Target, a DUF1579 domain-containing protein from Sphingomonas (possibly a single domain of it): MSADDVRDLSGAWHGIFNYPHSAPPTDFEATINDSAGALVGSITEVDPITGETLTATLDGGRTGTRVHFTKYYEADDENFDTVFYEGQVAEDGLEIHGRWNIPGAWSGSFIMIRAKGAEATIEAGIAQTVR

Starting binder, a 119-residue nanobody (VHH): QVKLQESGGGLVQPGGSLRLSCASSVPISLFFNMGWYRQAPGKQRELVAGISRDGSTNYADSVKGRFTISRDDAKNTVFLQMNSLTTEDTAVYYCNAKRYRGGKELEYWGQGTQVTVSS

This is the structural model for those sequences.
């Protein structure tokens, strides 16, 4: 597999991001289309208090192992923030780590992991074996 | 959806004690901060005590050494132990909780419980 193939970010991702002040982590699901480094996609988050799904779109770019994208929450009646993400793709192409920022407000960390790899492990039962 | 219900207020003599409770309709581990505020007639609402998700606490200078905030995540409840009460502690006490949603900070308030310190 060439370096460009490993760095292609197309696919499904499981992610976690952290707010400051020891807030609980937020899980999210992302689907990315990577067309020669041009990124577009969607994100969903489940609000753990209400059970409601928050949806967002993303767009951005990848240059080598560097990734940047902007997340735009889709809101009906509320003015949600636009969030800037910057990170690095791991050498195996299976993880992205970095930071997010809302200018003038706060920032935090995030990680994304390929969803298909995790799903395949669970279906095989290997991760489900009690130790 | 989030509901904060205060209890434990009432009438007490100077030098006495009260314990306030704030029960949450959702796990309190989902808030990054909870606390107690109070408002006396004709005065601004003021912070009394706060407790973060990691257990760190902070207090207004006027209550340090007399009041203790604590949390019980299993009961989804935050407490305020108030000792050595004076008439200056008379106020409506409000429970507060804060969380993040969609990049925004959200704040929730209870209805308040009256504390009256009187001879």
């Amino acid at each position: 597999m060439s370096a460009d193939d490993v760095r292609d970010l197309s696919g499904a991702w499981h992610g976690i991001f952290n707010y400051p002040h020891s807030a609980p982590p937020t899980d999210f699901e992302a689907t990315i289309n990577d067309s020669a480094g041009a990124l577009v996609g969607s994100i969903t988050e489940v609000d753990p208090i209400t059970g409601e799904t928050l949806t967002a779109t993303l767009d951005g770019g990848r240059t080598g192992t560097r990734v940047h994208f902007t997340k735009y929450y889709e809101a009906d009646d509320e003015n949600f923030d636009t969030v800037f993400y910057e990170g690095q793709v791991a050498e195996d192409g299976l993880e992205i780590h970095g930071r997010w920022n809302i200018p003038g407000a706060w920032s935090g960390s995030f990680i994304m992991i390929r969803a298909k790899g995790a799903e395949a492990t669970i279906e095989a039962g290997i991760a489900q074996t009690v130790r | 959806q989030v509901k904060l219900q205060e209890s434990g207020g009432g009438l007490v003599q100077p030098g006495g004690s009260l314990r306030l409770s704030c029960a949450s309709s959702v796990p309190i581990s989902l808030f990054f901060n909870m606390g107690w505020y109070r408002q006396a007639p004709g005065k601004q609402r003021e912070l009394v005590a706060g407790i973060s998700r990691d257990g760190s606490t902070n207090y207004a200078d006027s209550v340090k050494g007399r009041f203790t905030i604590s949390r019980d995540d299993a009961k989804n409840t935050v407490f305020l132990q108030m000792n050595s009460l004076t008439t200056e502690d008379t106020a409506v006490y409000y429970c507060n909780a804060k969380r993040y949603r969609g990049g925004k900070e959200l704040e929730y308030w209870g209805q308040g419980t009256q504390v009256t310190v009187s001879s």

Residues were numbered sequentially along each chain, without an antibody numbering scheme. All structures and binding outcomes described here came from computation, and none was measured.

In the starting model, the nanobody engaged two target loops and the neighbouring strands. The loop from Y19 to P24 met binder F32 in CDR1, R53 and D54 in CDR2, and Y100 in CDR3. The loop bearing P48 and I49 met binder V2, V26, L30 and R99. From CDR3, R99 and R101 formed salt bridges with target D47, R101 also paired with target E52, and K104 paired with target D81. Each mutant was made from, and compared with, the best design up to that point, termed the incumbent.

The CDR3 mutant G103R/L106V came out ahead of the starting design in the prediction. Binder G103 had offered only backbone hydrogen bonds, to target Y19 and W106. The arginine kept the bond to W106, lay against target N79 and I102, and hydrogen-bonded to the backbones of target N79 and P103. Binder G102 now bonded to both Y19 and W106, and R101 gained a salt bridge with target D77, while V2 and V26 left target I49 and F32 left target H21. Binder residue 106 had no persistent target contact as either leucine or valine. The added side chain at 103 was therefore the likelier source of the gain, although it was not tested alone. Both substitutions were carried forward.

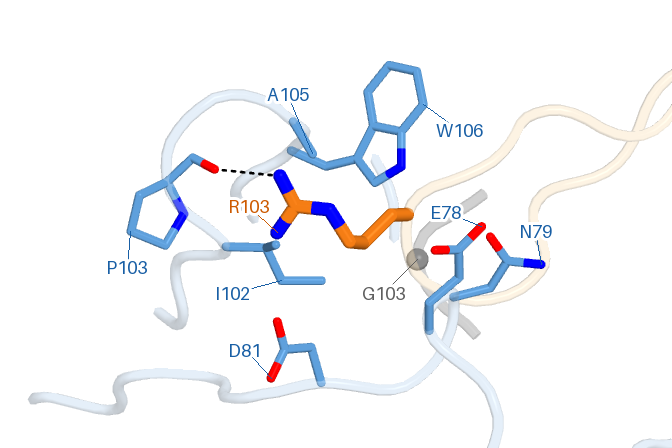
G103R near target N79, I102, P103 and W106, with the old binder laid onto the new pose; in the close-ups the old side chain is gray, the new one orange and target residues blue. Here and below, any dashes link polar atoms that lie close in one sampled model; the text goes by what most predictions agree on, which may be fewer bonds.

With F32M in CDR1 and R53I in CDR2, the modelled interface deteriorated sharply. Methionine preserved the contact of binder F32 with target A23. Binder R53, however, had hydrogen-bonded to the backbone of target S22 and rested on A23 and P24, whereas the shorter, nonpolar isoleucine only grazed S22 and P24. The adjacent binder D54 also lost its hold on S22. CDR2 thus appeared to have loosened from this loop, but the cost could not be divided between the substitutions.

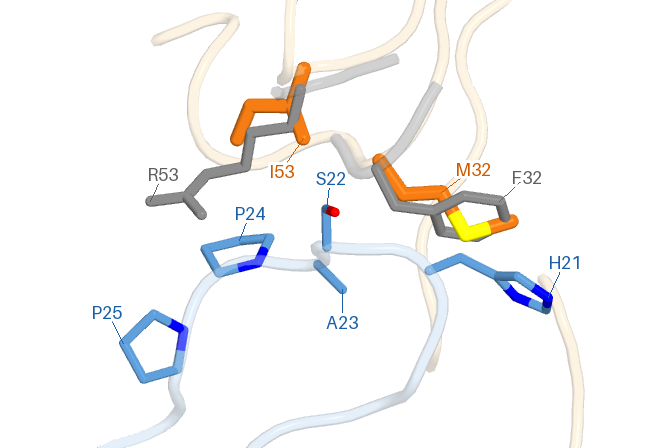
R53I and F32M beside target S22, A23 and P24.

S29F, in CDR1, was far inferior by the score. The serine had made only marginal contact with target P24, and the mutant could not be placed on the target with confidence. A bulky ring may have disturbed the conformation of CDR1, but the contacts did not explain the result.

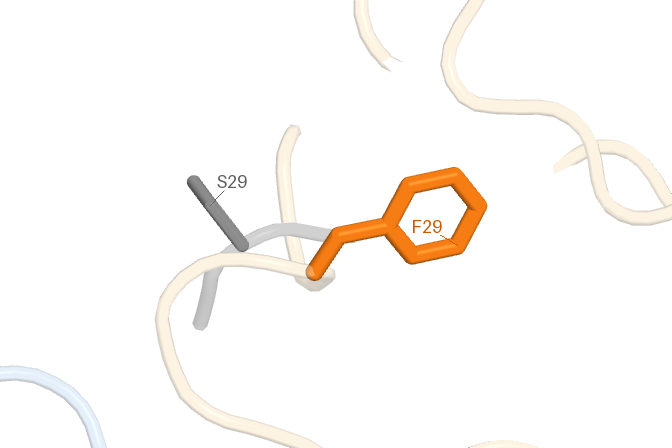
S29F, with the mutant laid onto the earlier design's pose and no target residue close enough to be drawn.

Y100A, in CDR3, fell far behind the incumbent in the prediction. The tyrosine had spread across target Y19, P20, A23 and W106 and hydrogen-bonded to H21. Alanine reached only Y19 and W106, and binder D54 again lost target S22. This single substitution suggested that the large side chain both covered the target loop and helped hold CDR2 against it.

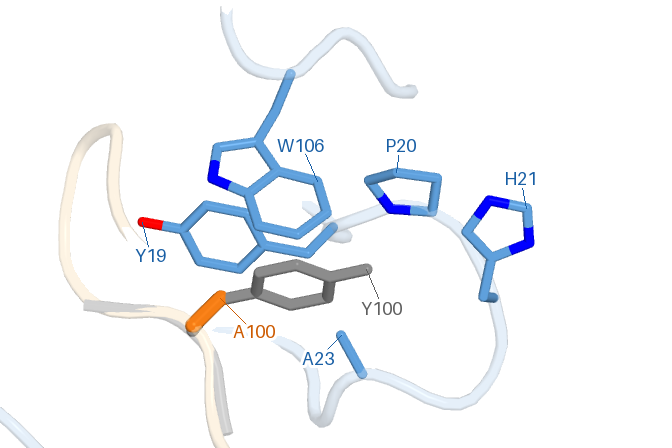
Y100A among target Y19, P20, H21, A23 and W106.

S29D/R103K left the score essentially unchanged. Aspartate at binder position 29 remained at the fringe of target P24, as serine had. The pose shifted, and the lysine exchanged the arginine's contacts around target N79 for a hydrophobic pocket formed by target F17, V83, W100, I102 and W106. This placed its positive charge near that of target K71, and repulsion may have offset the benefit of burying its aliphatic stem. Binder V26, Y100 and R101 gained contacts, but L30 left target P48 and CDR2 lost its hydrogen bonds to target S22. Neither substitution was retained.

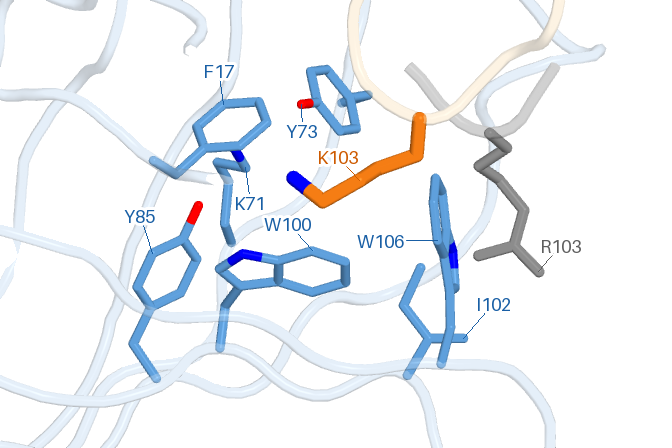
R103K near target F17, K71, W100, I102 and W106, with the old binder laid onto the new pose.

The modelled interface deteriorated markedly with D54S/G102M. In CDR2, serine lost the aspartate's hydrogen bond to target S22 and scarcely reached that residue. In CDR3, methionine kept the glycine's backbone bonds to target Y19 and W106 and added contacts with target L54 and Y73. Binder R103 gained contact with target D81, but R101 lost its salt bridge with D77. Either the weaker CDR2 contact or strain from replacing a loop glycine could have outweighed the added packing.

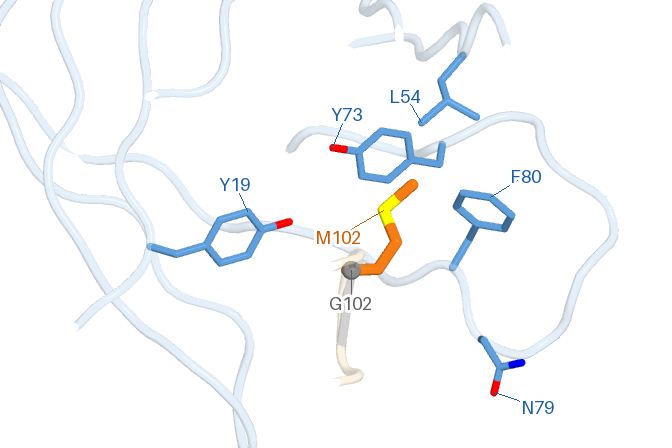
G102M near target Y19, L54 and Y73.

L30S/R101Y was inferior to the incumbent by the score. Binder L30, in CDR1, had covered target P48 and I49, while the small polar serine touched only I49. Binder R101 had formed salt bridges with target E52 and D77; tyrosine offered a neutral hydrogen bond to E52 instead, kept the contact with target F80 and added N79. Hydrophobic coverage and charge pairing were reduced together, so their separate costs remained unknown.

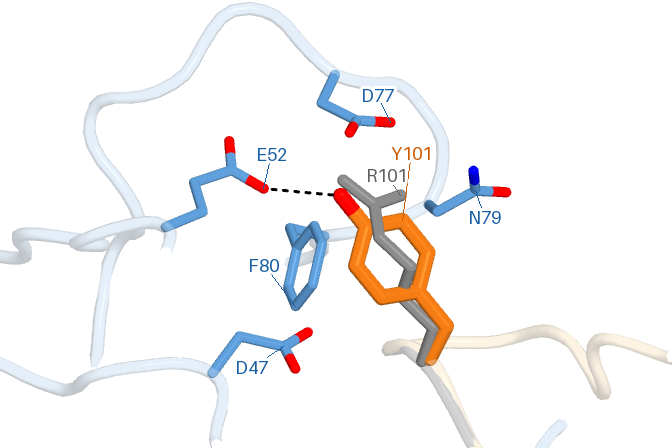
R101Y near target E52, D77, N79 and F80.

D54T/R99Y came out behind in the prediction. Threonine at binder position 54, like serine, made only slight contact with target S22. In CDR3, tyrosine replaced the salt bridge from binder R99 to target D47 with a hydrogen bond, and lay against D47 and I49. Other losses clustered around the Y19 loop: binder R53 left target A23, Y100 left target P20, and G102 lost its bond to target W106. The decline could not be assigned to either substitution alone.

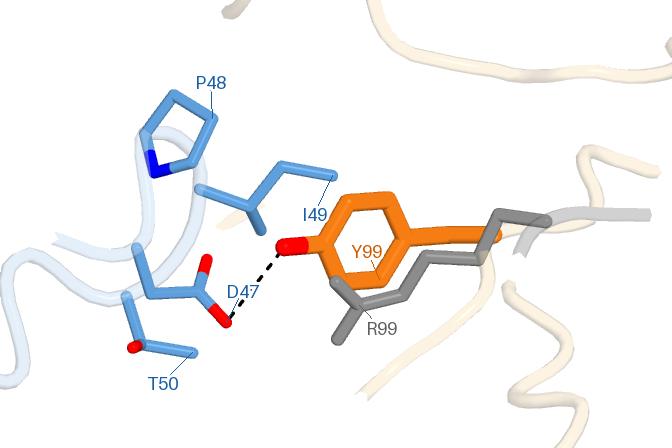
R99Y beside target D47, P48 and I49.

Y100F was level with the incumbent by the score and was not adopted. Phenylalanine could not make the hydrogen bond to target H21, but its ring contacted that residue along with target Y19, P20, A23 and W106. Taken with the alanine mutant, this implied that the ring supplied most of the value of binder Y100 and that the hydroxyl was dispensable.

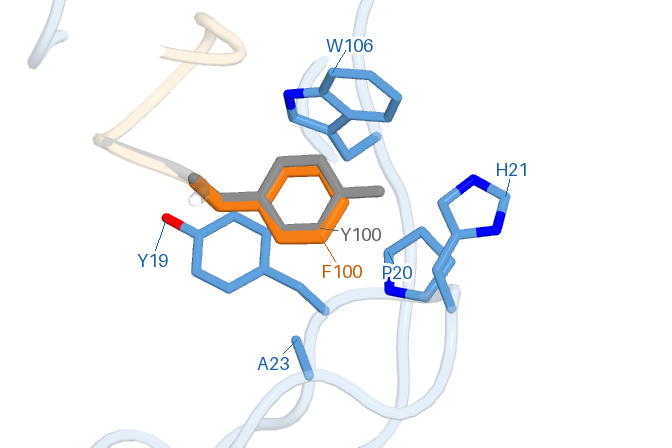
Y100F among target Y19, P20, H21, A23 and W106.

L30F/R99K finished far behind in the prediction. Both original binder residues had contacted target I49, with L30 also touching P48 and R99 pairing with D47. The mutant yielded no reliable binding geometry, so its contacts could not be compared. Although each substitution preserved the general character of the side chain, the pair was poorly tolerated, perhaps because this loop demanded a particular shape.

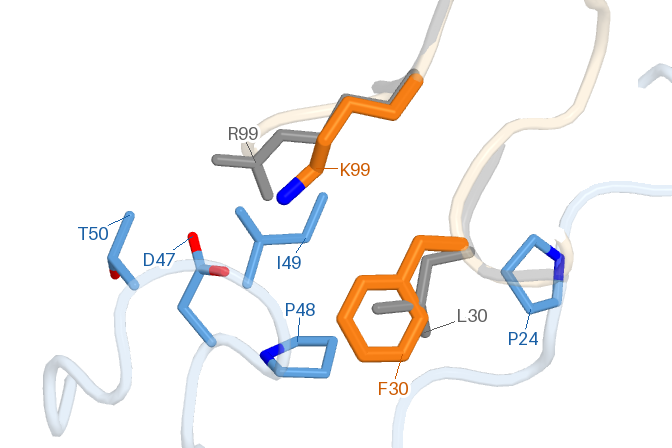
L30F and R99K near target D47, P48 and I49, with the mutant laid onto the earlier design's pose.

With R103Y the modelled interface improved. Whereas the arginine had lain by target N79 and I102, the tyrosine entered the pocket lined by target F17, Y73, V83, W100 and I102 and hydrogen-bonded to target K71 and Y85. A neutral ring with a polar tip plausibly suited both the aromatic walls and these polar groups, without the like-charge pairing seen with lysine. Binder V2 regained target I49 and Y100 gained contact with target H21, while L30 left P48. The earlier CDR2 hydrogen bonds to target S22 gave way to a backbone bond involving binder D54. This mutant became the incumbent.

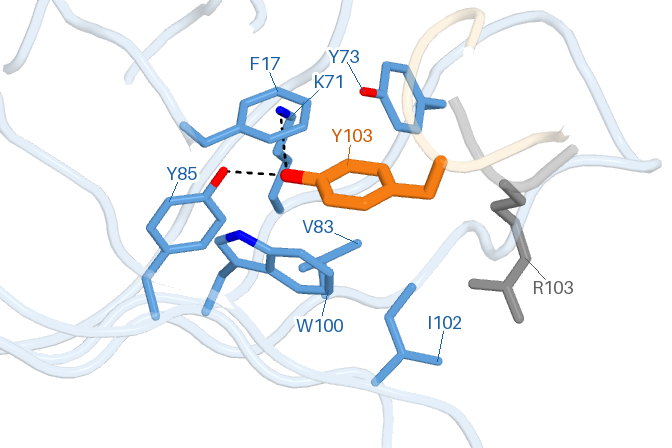
R103Y among target F17, K71, Y73, V83, Y85, W100 and I102, with the old binder laid onto the new pose.

Y103S was greatly inferior by the score. Serine touched target Y73 and D81 and bonded to the D81 backbone, but it forfeited the rest of the pocket and the bonds to K71 and Y85. Binder D54 lost target S22, although R53 recovered a bond to its backbone and Y100 regained target P20. A hydroxyl was apparently of little use at 103 without a ring to fill the pocket and carry it to its partners.

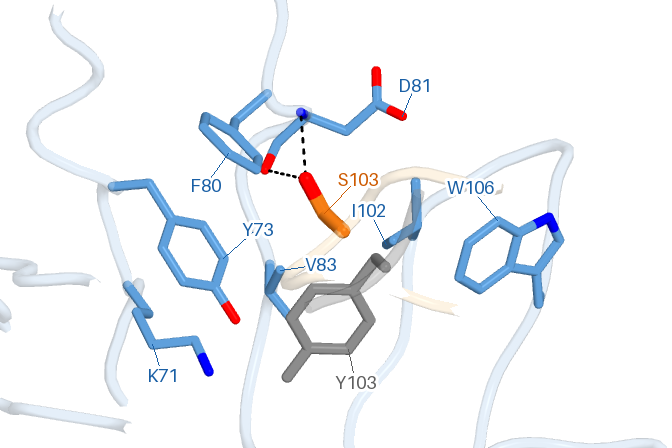
Y103S near target K71, Y73, D81, V83 and I102.

The adjacent CDR3 substitutions R99L/Y100L came out far behind in the prediction. They removed the side chain paired with target D47 and the ring covering target Y19, H21, A23 and W106. The resulting model was too uncertain for contacts to be assigned. Weakening the hold on both target loops at once was a plausible cause.

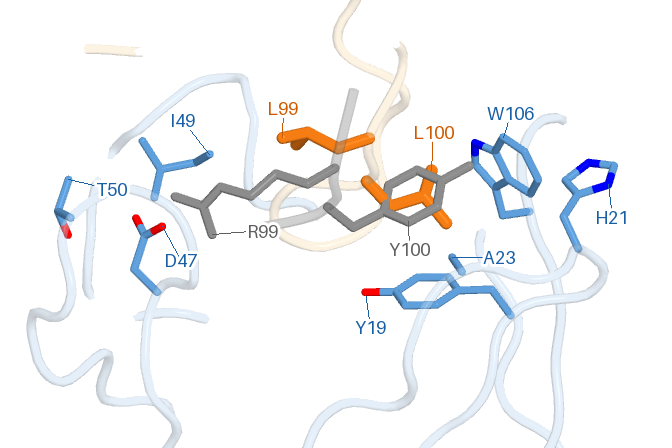
R99L and Y100L near target Y19, H21, D47, I49 and W106.

For S29Y/R99M, the modelled interface deteriorated substantially. Tyrosine at binder position 29 gained nothing over serine, still only brushing target P24. Methionine kept the contact with target I49 but provided no polar partner for D47. Binder R101 moved against I49 and lost its salt bridge with target E52, while L30 left I49 and D54 lost its backbone bond to target S22. Since an aromatic residue at 29 had already been costly alone, the methionine could not be held solely responsible.

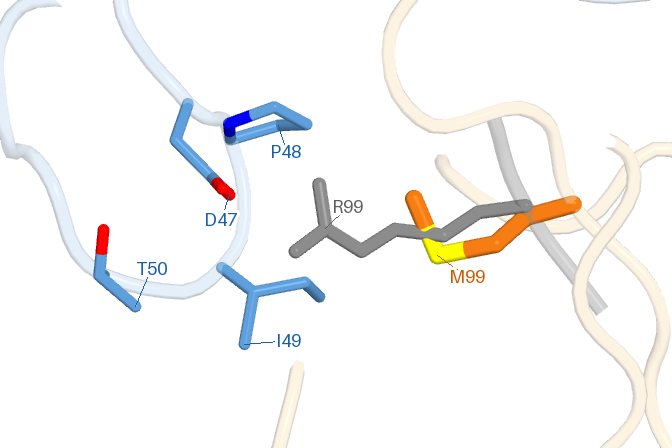
R99M beside target D47, P48, I49 and T50.

R53F/R101F came out about even in the prediction, and the incumbent stood. Phenylalanine at binder position 53 contacted target S22, A23 and P24, just as arginine had. Binder R101 had been paired with target D47, E52 and D76 in the incumbent; phenylalanine gave up these salt bridges but lay against D47, E52 and L54. Unless the two effects cancelled, neither positive charge was essential, and broad side-chain contact could substitute for it.

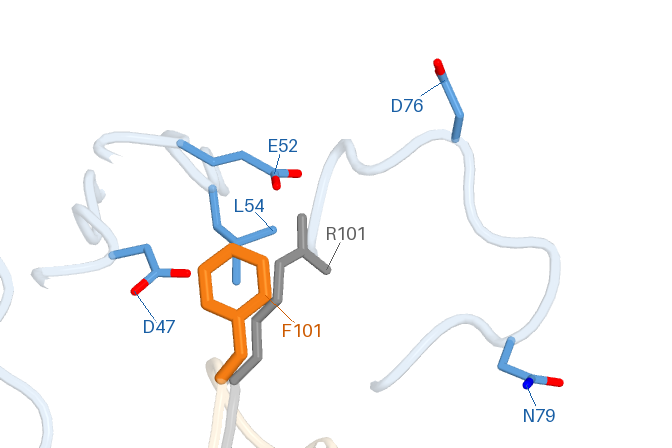
R101F near target D47, E52, L54 and D76.

R99Y/Y100L proved inferior by the score. Binder Y99 again hydrogen-bonded to target D47 and contacted D47 and I49, and L30 regained P48. Leucine at 100 retained target Y19 and W106 but lost H21 and A23, much as alanine had. Binder D54 also lost its backbone bond to target S22, and Y103 its bond to target K71. The resemblance to Y100A pointed to the missing ring as the likelier liability.

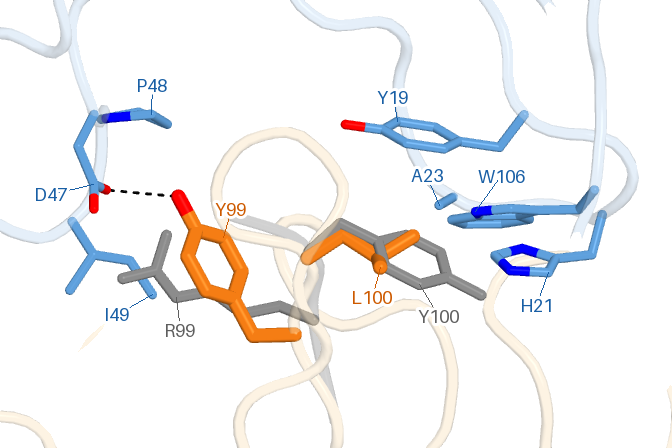
R99Y and Y100L near target Y19, H21, A23, D47, I49 and W106.

L30P/R99Y came out ahead in the prediction. Proline contacted both target P48 and I49, where the incumbent's leucine had reached only I49. Tyrosine once more traded the salt bridge with target D47 for a hydrogen bond, and now lay across D47, P48 and I49. Binder F31 joined the cluster at I49 and Y103 made additional contact with target K71, while R53 withdrew from target S22 and A23 and D54 lost its backbone bond to S22. Closer hydrophobic enclosure of P48 and I49, perhaps aided by a stiffer CDR1, seemed to outweigh those losses. Neither substitution was tested alone, and both were kept.

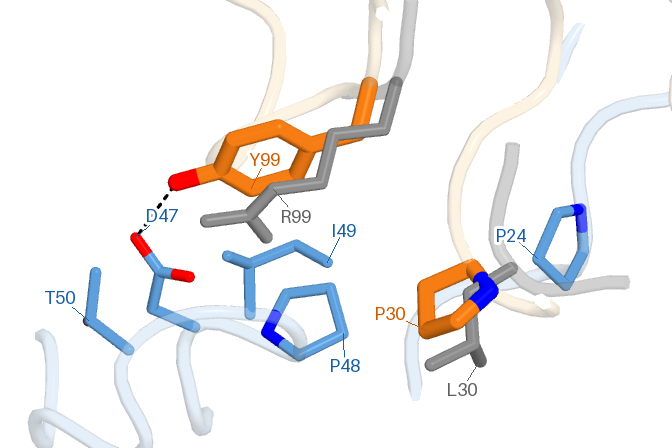
L30P and R99Y around target D47, P48 and I49.

This mutant was the best design overall. It differed from the start by L30P/R99Y/G103Y/L106V, was far superior by the score, and had a confidently predicted interface.

Final sequence: QVKLQESGGGLVQPGGSLRLSCASSVPISPFFNMGWYRQAPGKQRELVAGISRDGSTNYADSVKGRFTISRDDAKNTVFLQMNSLTTEDTAVYYCNAKYYRGYKEVEYWGQGTQVTVSS

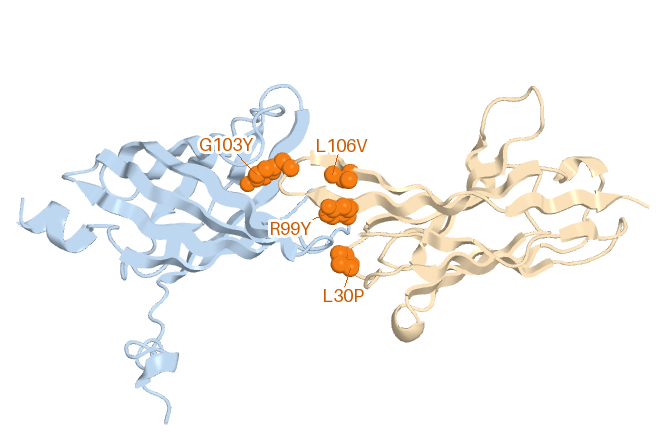
The whole final complex, with the target in pale blue, the binder in pale orange and the side chains that differ from the start as orange spheres.

Overall, the predictions favored a binder that engaged three patches of this target, chiefly through CDR3. The pocket of target F17, Y73, V83, W100 and I102 was best served by tyrosine at binder position 103, which also bonded to K71 and Y85. The surface of target Y19, H21, A23 and W106 called for an aromatic ring at 100, either tyrosine or phenylalanine. Target D47, P48 and I49 favored a hydrogen-bond donor with a broad contact surface at 99, either arginine or, together with proline at 30, tyrosine, surrounded by nonpolar CDR1 residues. Positions 53 and 101 accepted arginine or, as a pair, phenylalanine.

The predictions argued most directly against serine at 103, alanine at 100 and phenylalanine at 29. Leucine at 100, tyrosine or lysine-free nonpolar replacements such as leucine and methionine at 99 depended on paired mutants for their assessment: leucine at either position and methionine at 99 always came out behind, whereas tyrosine at 99 varied with its partner. Tyrosine at 29, serine or phenylalanine at 30, methionine at 32 or 102, isoleucine at 53, serine or threonine at 54, lysine at 99 and tyrosine at 101 likewise appeared only in unfavorable pairs, which warranted caution without establishing that each was harmful alone.